# Designing a nanobody against a DUF2783 protein

The target is a DUF2783 domain-containing protein from Rhizobiaceae, or possibly one domain of it. The binding site is mostly helical, running from Leu50 to Gln75 only in patches.

Target sequence: MKTIDNSTHTIAKPPLSPPDISLVERAFLRSLDMLHLSTRDPEAVRLAALAIHLFQTGLHDEDFLRRALLEAGEQRDDR

Starting nanobody: QVQLQESGGGLVQPGGSLRLSCAASGTTFRSLVMGWYRQAPGKERELVASILLSGGTGYAESVEGRFTISRDNVKNTLYLQMNSLKPEDTAMYYCRDALSDSWGQGTQVTVSS

Computed backbone of the complex, before any changes:
């Protein structure tokens, strides 16, 4: 029995492998291109962090990840 | 803060169907990406289905054609329709809001002859 009694003790998040980094980078850069953003844009920084986070939640399909990032970039005027 | 509550699990025979629900509550529920995950005893939790706010969906190969994810943004509810269930689908099922990194407590699905 573990001494930690939080209900959130479940999944380890392994570090990104080189192929994982490449996948995330491709999805990220394609989403920036579609949003007409440069990598120096403050919004690009937010989307980069989001891309890594979403990959770590299990989104390993490059096209789905790209679509998620595009929607995230488009939603900034929604709220 | 988003709070998530799964329901709809149960015991079902192979070939049967179940519909899982995940009710979301909190100050803002406009999560860009929602997903259903499952974890069988002794195995890693795995993504089963994902859905974008726009309605775009993705599925794990093992469930493609049998499971359907959907969402109702008026009711703040995520669904997983599970058809043609197999013993291999036995697991605790969780919903997740990817942006808030929130999980529900899970609902058990048991497929047994």
């Amino acid at each position: 029995m573990k001494t930690i009694d939080n209900s959130t003790h479940t999944i380890a998040k392994p570090p990104l492998s080189p192929p994982d980094i490449s996948l995330v980078e491709r999805a990220f850069l394609r989403s920036l291109d579609m949003l007409h953003l440069s990598t120096r844009d403050p919004e690009a920084v937010r989307l980069a962090a989001l891309a890594i986070h979403l990959f770590q939640t299990g989104l390993h399909d490059e096209d789905f990840l790209r679509r998620a990032l595009l929607e995230a970039g488009e939603q900034r005027d929604d709220r | 803060q988003v709070q998530l509550q799964e329901s709809g699990g149960g015991l079902v025979q192979p070939g049967g169907s179940l519909r899982l629900s995940c009710a979301a509550s909190g100050t803002t529920f406009r999560s860009l990406v929602m997903g259903w995950y499952r974890q069988a005893p002794g195995k890693e939790r795995e993504l089963v289905a994902s859905i974008l706010l726009s309605g775009g969906t993705g599925y794990a190969e093992s469930v493609e054609g049998r499971f359907t994810i959907s969402r109702d943004n008026v009711k703040n509810t995520l669904y997983l329709q599970m058809n043609s269930l197999k013993p291999e689908d036995t697991a605790m099922y969780y919903c997740r809001d990817a942006l808030s990194d929130s999980w529900g407590q899970g609902t058990q699905v048991t497929v047994s002859s």

Residues are numbered sequentially along each chain, not by an antibody scheme. No experiments stand behind these structures or binding outcomes; all are computed predictions.

At the start, the binder's CDR2 loop sets Ser50 against target Phe64 and Leu52 against target Phe64, Arg67, Ala68 and Glu71, while its Ser54 hydrogen-bonds to Glu71. Binder Leu32, in CDR1, rests on target Glu71 and Ala72. CDR3 and the framework meet target His53, Thr57 and Gly58.

Each round makes replacements in the binder and compares the result with the parent sequence, the best design up to that point.

## Round 1: L52R

Does L52R, in CDR2, confer improved recognition of the target? No, predicted recognition worsens sharply.

Binder Leu52 nestles among target Phe64, Arg67, Ala68 and Glu71, whereas the arginine variant cannot be placed reliably on the target. A long, charged side chain probably suits this largely nonpolar niche poorly, and Arg67 may repel it. Leucine stays.

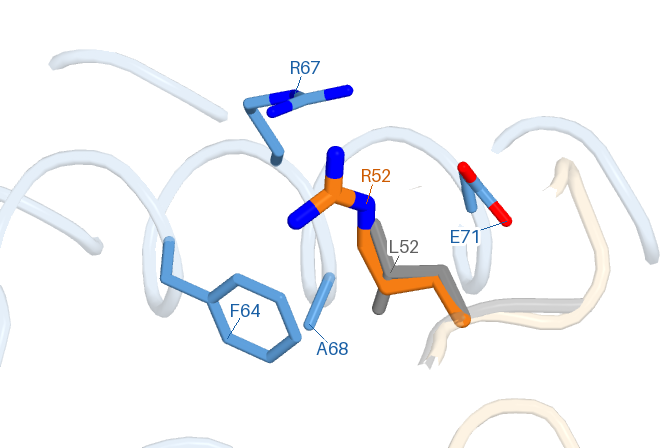
L52R laid onto the earlier design's pose near target Phe64, Arg67, Ala68 and Glu71, with the old side chain gray, the new one orange and target residues blue. Here and below, any dashes link polar atoms that lie close in one sampled model; the text counts only contacts that most of the models share.

## Round 2: S50V

Suppose you are deciding whether to order the CDR2 variant S50V: does it bind better or worse than the parent sequence? Much worse, by prediction.

Binder Ser50 lies against target Phe64, but with valine no dependable pose emerges. A greasy side chain might seem ideal beside an aromatic ring, yet valine branches close to the backbone, where there may be little room. Serine is kept.

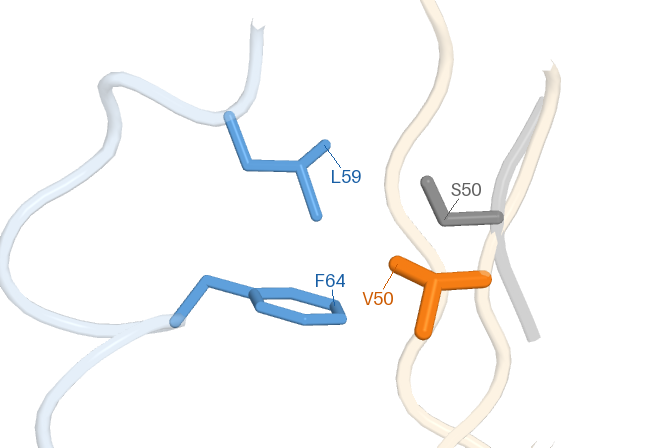
S50V beside target Leu59 and Phe64.

## Round 3: T57V

Is T57V, also in CDR2, worth pursuing for binding? Not for binding, which is predicted to stay about the same.

The binder's Thr57 only grazes target Phe64, and so does valine. The two have similar shapes, which suggests that the threonine hydroxyl contributes little. The parent sequence stands.

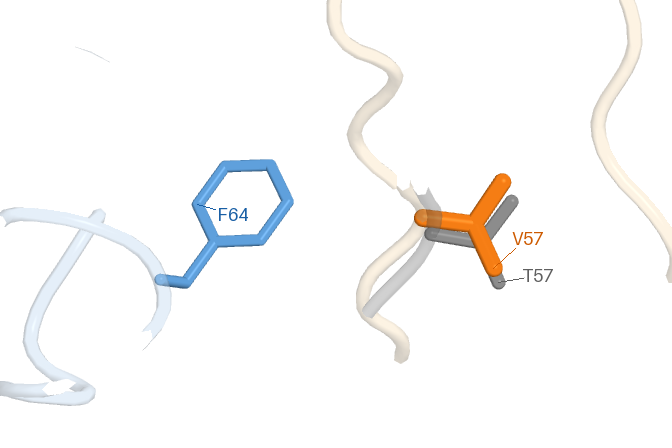
T57V near target Phe64.

## Round 4: S50F

Would the S50F variant outcompete the parent sequence for the target? No, the prediction suggests it would lose.

Serine's contact with target Phe64 gives way to an uncertain binding pose. Aromatic rings can stack well, but this rigid one may be unable to find space. Binder Ser50 remains.

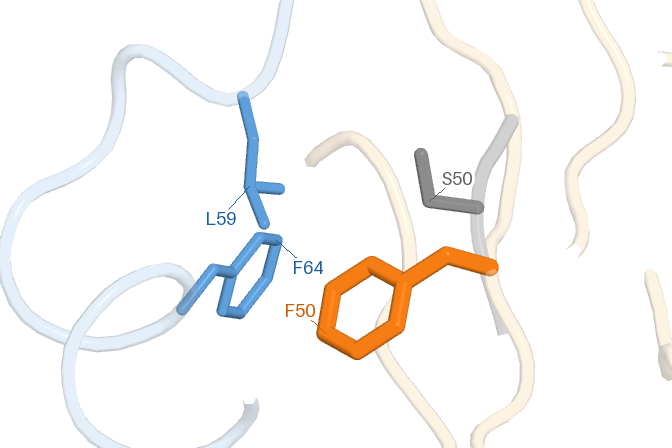
S50F beside target Leu59 and Phe64.

## Round 5: V33S

Does V33S, in CDR1, improve binding to the target? No, it makes predicted binding far worse.

Binder Val33 lightly touches target Leu54, Leu59, Phe64 and Ala68, and the serine variant has no trustworthy pose. Light contacts can still matter: valine may cover this hydrophobic patch, or support the binder's own loops, in a way a small polar residue cannot. It is retained.

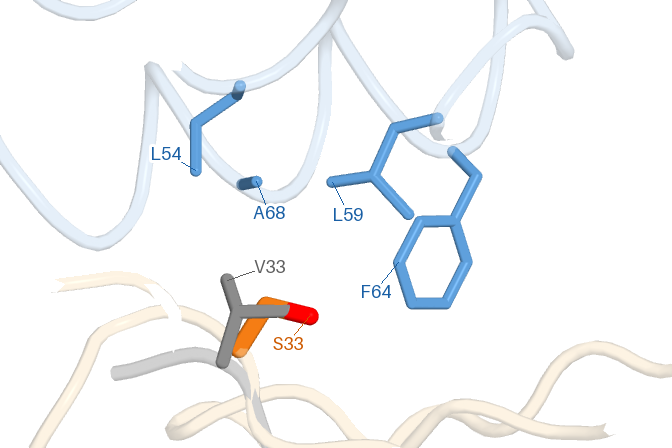
V33S laid onto the earlier design's pose, with target Leu54, Leu59, Phe64 and Ala68.

## Round 6: A98L

Does A98L, in CDR3, confer improved recognition of the target? Yes, predicted recognition improves greatly.

Binder Ala98 hydrogen-bonds through its backbone to target His53. Leucine preserves that bond and also settles against target Thr57 and Leu59. The likely benefit is that it buries nonpolar surface beyond the reach of alanine's methyl group. This variant becomes the parent sequence.

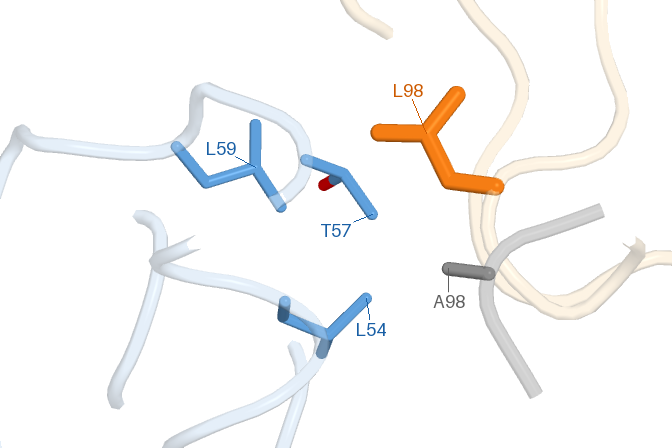
A98L among target Leu54, Thr57 and Leu59.

## Round 7: L99I

If you could order either the CDR3 variant L99I or the parent sequence, which would bind better? The variant, according to the prediction.

Both side chains brush target Leu50, His53 and Leu54, while binder Arg96 regains the contact with target Thr57 that it had at the start. Isoleucine is similarly hydrophobic but branches nearer the backbone, which may shape the loop more favorably. L99I is carried forward.

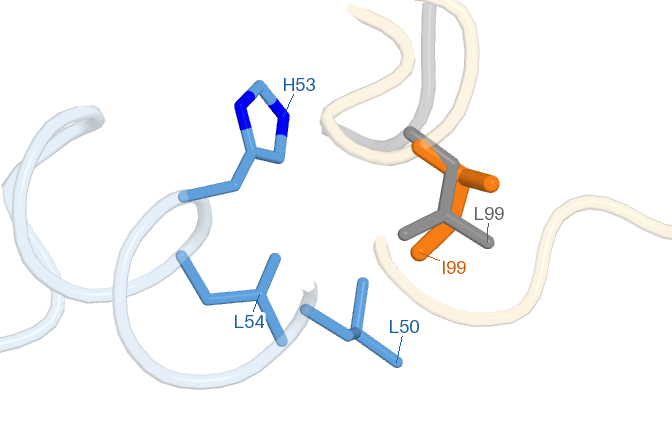
L99I facing target Leu50, His53 and Leu54.

## Round 8: G56P

Is the CDR2 variant G56P worth pursuing for binding? Not on this prediction, which shows little change.

Binder Gly56 skims target Phe64 and Arg67. Proline rests more firmly on Arg67, but binder Val33 loses the packing against Phe64 that it has in the current parent sequence. Gain and loss may cancel, and proline is not adopted.

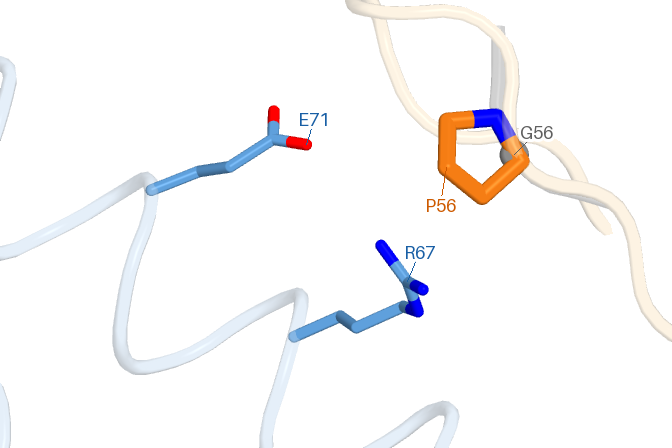
G56P near target Arg67 and Glu71.

## Round 9: R30K

Would R30K, in CDR1, outcompete the parent sequence? Plausibly not; the two are predicted to be evenly matched.

Binder Arg30 has no consistent target contact, and lysine just reaches target Gln75. Exchanging one flexible, positive side chain for another at the rim appears to matter little. Arginine stays.

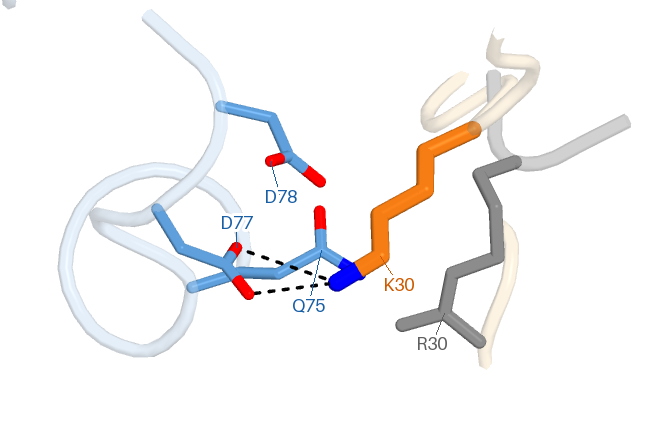
R30K with the old binder laid onto the new pose, near target Gln75, Asp77 and Asp78.

## Round 10: R30Y

Does R30Y improve binding to the target? No, modelled binding gets worse.

Neither arginine nor tyrosine holds a steady contact with the target, so the contacts do not explain the drop. Tyrosine removes a positive charge that might be attracted from a distance to the target's acidic tail, though that is conjecture. The replacement is dropped.

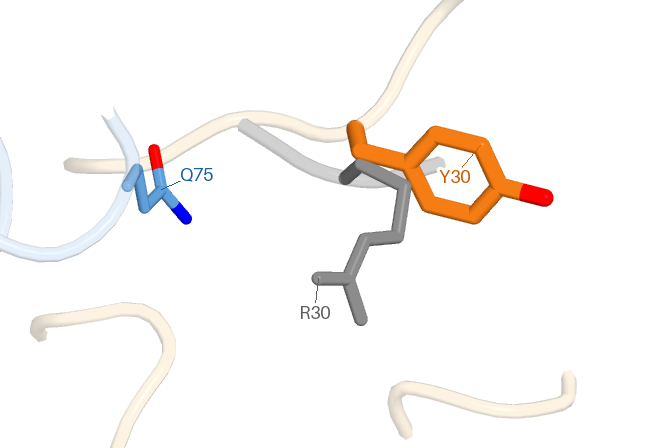
R30Y near target Gln75.

## Round 11: S50K

Does S50K confer improved recognition of the target? No, predicted recognition is essentially unaffected.

Lysine keeps serine's contact with target Phe64 and extends to Leu59. Since valine and phenylalanine both did poorly in an earlier parent sequence, size alone seems an inadequate explanation here. An unbranched, flexible chain with a polar tip may fit where they cannot. With no gain, binder Ser50 stays.

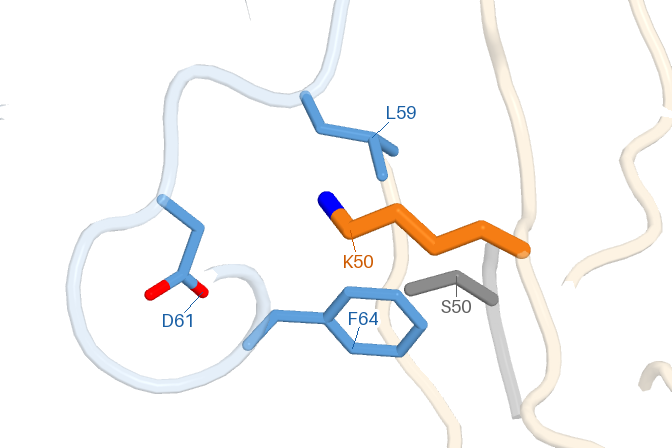
S50K among target Leu59, Asp61 and Phe64.

## Round 12: G56H and G58N

Suppose you are weighing an order for the CDR2 pair G56H and G58N: does it bind better or worse than the parent sequence? Better; predicted binding improves.

The binder's two glycines make only glancing contacts, both with target Phe64 and Gly56 also with Arg67. Now binder His56 lies against Arg67 and binder Asn58 against Asp61 and Phe64, although binder Val33 loses its packing on Phe64. Polar side chains plausibly suit this partly charged edge, but neither replacement can be credited alone. Both enter the parent sequence.

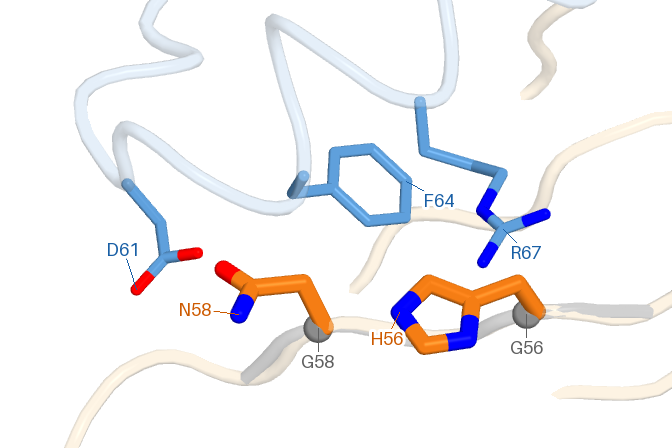
G56H and G58N with target Asp61, Phe64 and Arg67.

## Round 13: L53N and L98A

Is a variant with L53N in CDR2 and L98A in CDR3 worth pursuing for binding? No, it is predicted to bind worse.

At binder position 53, both leucine and asparagine graze target Glu71 and Gln75. At 98, alanine keeps the backbone bond to target His53 but gives up the packing on Thr57 and Leu59. Round 6 makes that loss a likely cause, though the effect of L53N remains unknown. Both leucines stay.

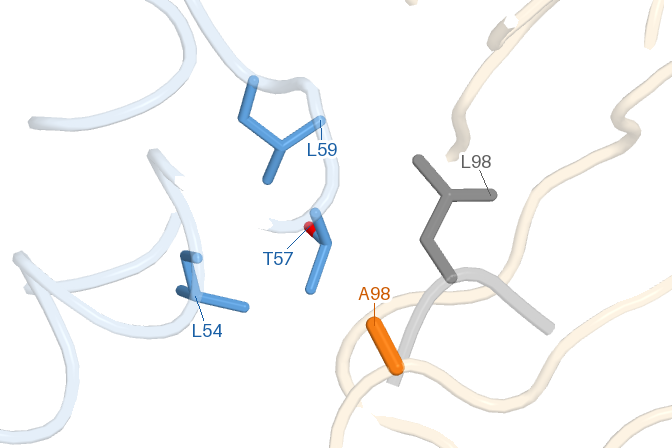
L98A beside target Leu54, Thr57 and Leu59.

## Round 14: R30Y

Would R30Y outcompete the parent sequence now that CDR2 has changed? No, it is again expected to lose.

Binder Arg30 now brushes target Gln75, whereas tyrosine finds no lasting contact. That small difference cannot account for round 10, so charge or flexibility is a more consistent guess. Arginine is kept.

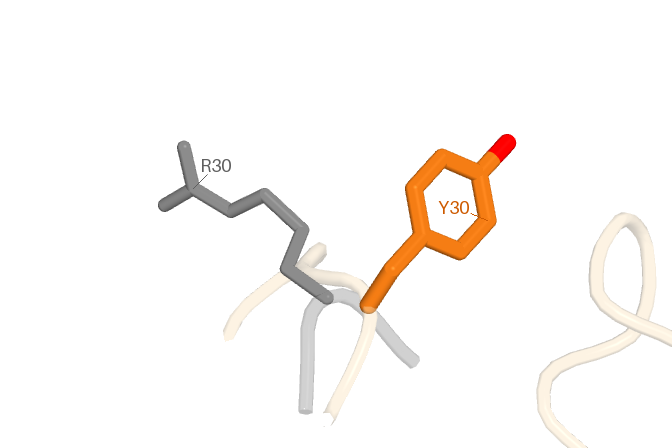
R30Y with the old binder laid onto the new pose and no target residue close enough to draw.

## Round 15: I99N

Does I99N improve binding to the target? No, it weakens predicted binding.

Binder Ile99 lightly meets target Leu50, His53 and Leu54, while asparagine no longer reaches Leu54. A polar amide is probably a poor partner for these leucines, which offer no side-chain hydrogen bonds in return. Isoleucine remains.

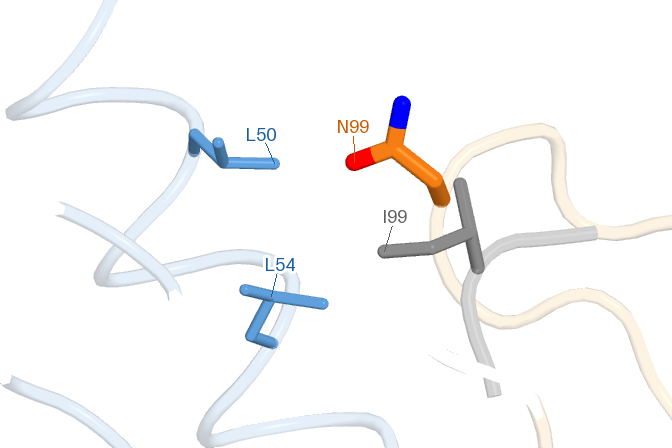
I99N facing target Leu50 and Leu54.

## Round 16: N58G and I99L

Do N58G and I99L together confer improved recognition of the target? No, predicted recognition worsens.

Glycine at binder position 58 loses target Asp61 and only skims Phe64. Leucine at 99 makes the same light contacts as isoleucine. Elsewhere, binder Val33 recovers its packing on Phe64, while binder Arg96 loses target Thr57. Round 7 suggests that I99L costs something, so the drop does not establish the value of Asn58. Neither reversal is kept.

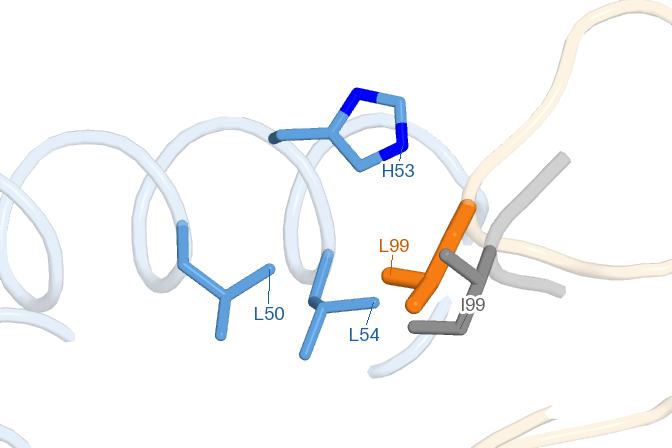
I99L facing target Leu50, His53 and Leu54.

## Round 17: T57S

If you were choosing whether to order T57S, should you expect better or worse binding than from the parent sequence? Neither; it is predicted to be about the same.

Serine grazes target Phe64 just as the binder's Thr57 does. Taken with round 3, this suggests that neither the methyl nor the hydroxyl group is essential. Threonine stays.

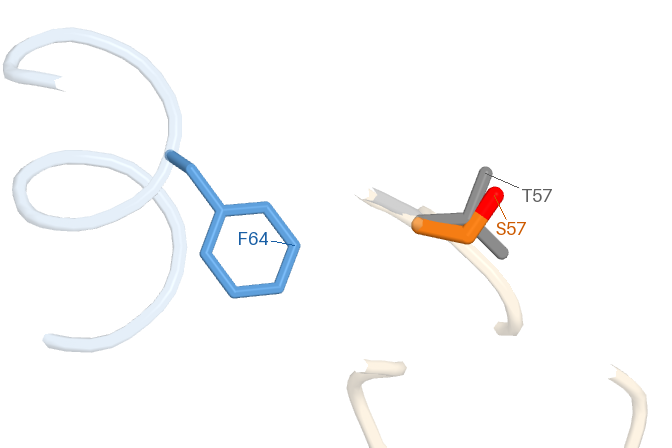
T57S near target Phe64, with the old binder laid onto the new pose.

## Round 18: I99V

Is I99V worth pursuing for binding? Not for that purpose; computed binding is about unchanged.

The shorter valine loses target Leu50 but still touches His53 and Leu54, and binder Val33 gains packing against Leu54. Valine shares isoleucine's nonpolar character and branching at the beta carbon, which may be why it holds up where leucine and asparagine do not. The parent sequence keeps Ile99.

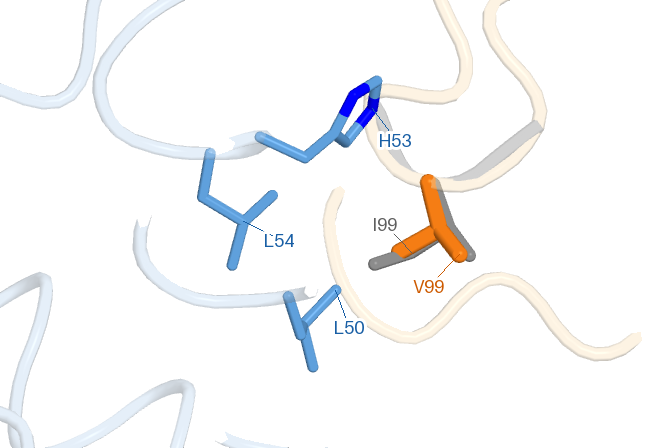
I99V with the old binder laid onto the new pose, facing target Leu50, His53 and Leu54.

## Round 19: R30K

Would R30K outcompete the current parent sequence? Plausibly not; they look evenly matched in the prediction.

This time binder Arg30 brushes target Gln75 and lysine has no steady contact, the reverse of round 9. The same outcome either way suggests that this touch matters little. Arginine is retained.

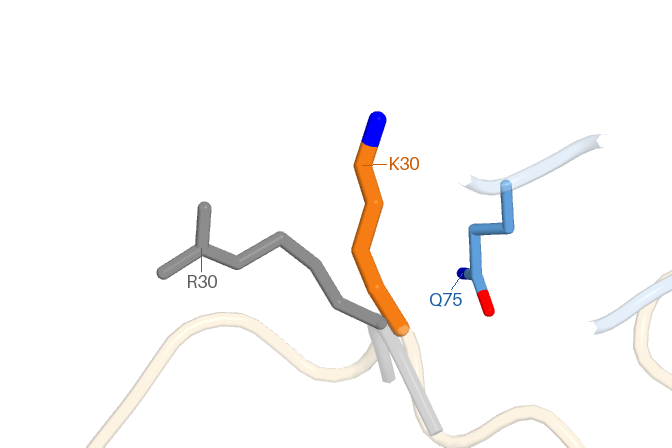
R30K near target Gln75.

## The best design

The best design overall comes from round 12 and carries G56H, G58N, A98L and L99I. It is predicted to bind far better than the starting nanobody, and its interface is modelled with confidence.

Final sequence: QVQLQESGGGLVQPGGSLRLSCAASGTTFRSLVMGWYRQAPGKERELVASILLSGHTNYAESVEGRFTISRDNVKNTLYLQMNSLKPEDTAMYYCRDLISDSWGQGTQVTVSS

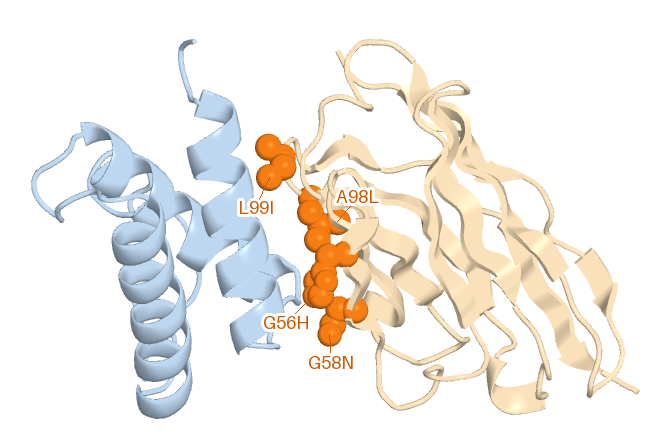
The final complex, with the target pale blue, the binder pale orange and the side chains that differ from the start as orange spheres.

## What this target wants from a binder

The predictions favor nonpolar side chains over the target's hydrophobic surface. Binder Leu98, the largest improvement, covers target Thr57 and Leu59. Binder Leu52 sits by target Phe64 and Ala68, and binder Val33 lies near the same patch. Beside target Leu54, binder position 99 does best with the beta-branched isoleucine or valine.

Polar contacts surround this core. Binder Ser54 hydrogen-bonds to target Glu71, binder Tyr37 to the backbone of target Thr57, and binder Asp101 and the Leu98 backbone to target His53. Binder Leu32, Leu47 and Arg96 add packing. None of these contacts is tested directly. Binder His56 and Asn58 are favored as a pair along target Asp61, Phe64 and Arg67.

Elsewhere in the binder, the predictions accept serine or lysine at 50, arginine or lysine at 30, and threonine, serine or valine at 57. They disfavor arginine at 52, serine at 33, valine or phenylalanine at 50, tyrosine at 30, asparagine at 99 and a return to alanine at 98.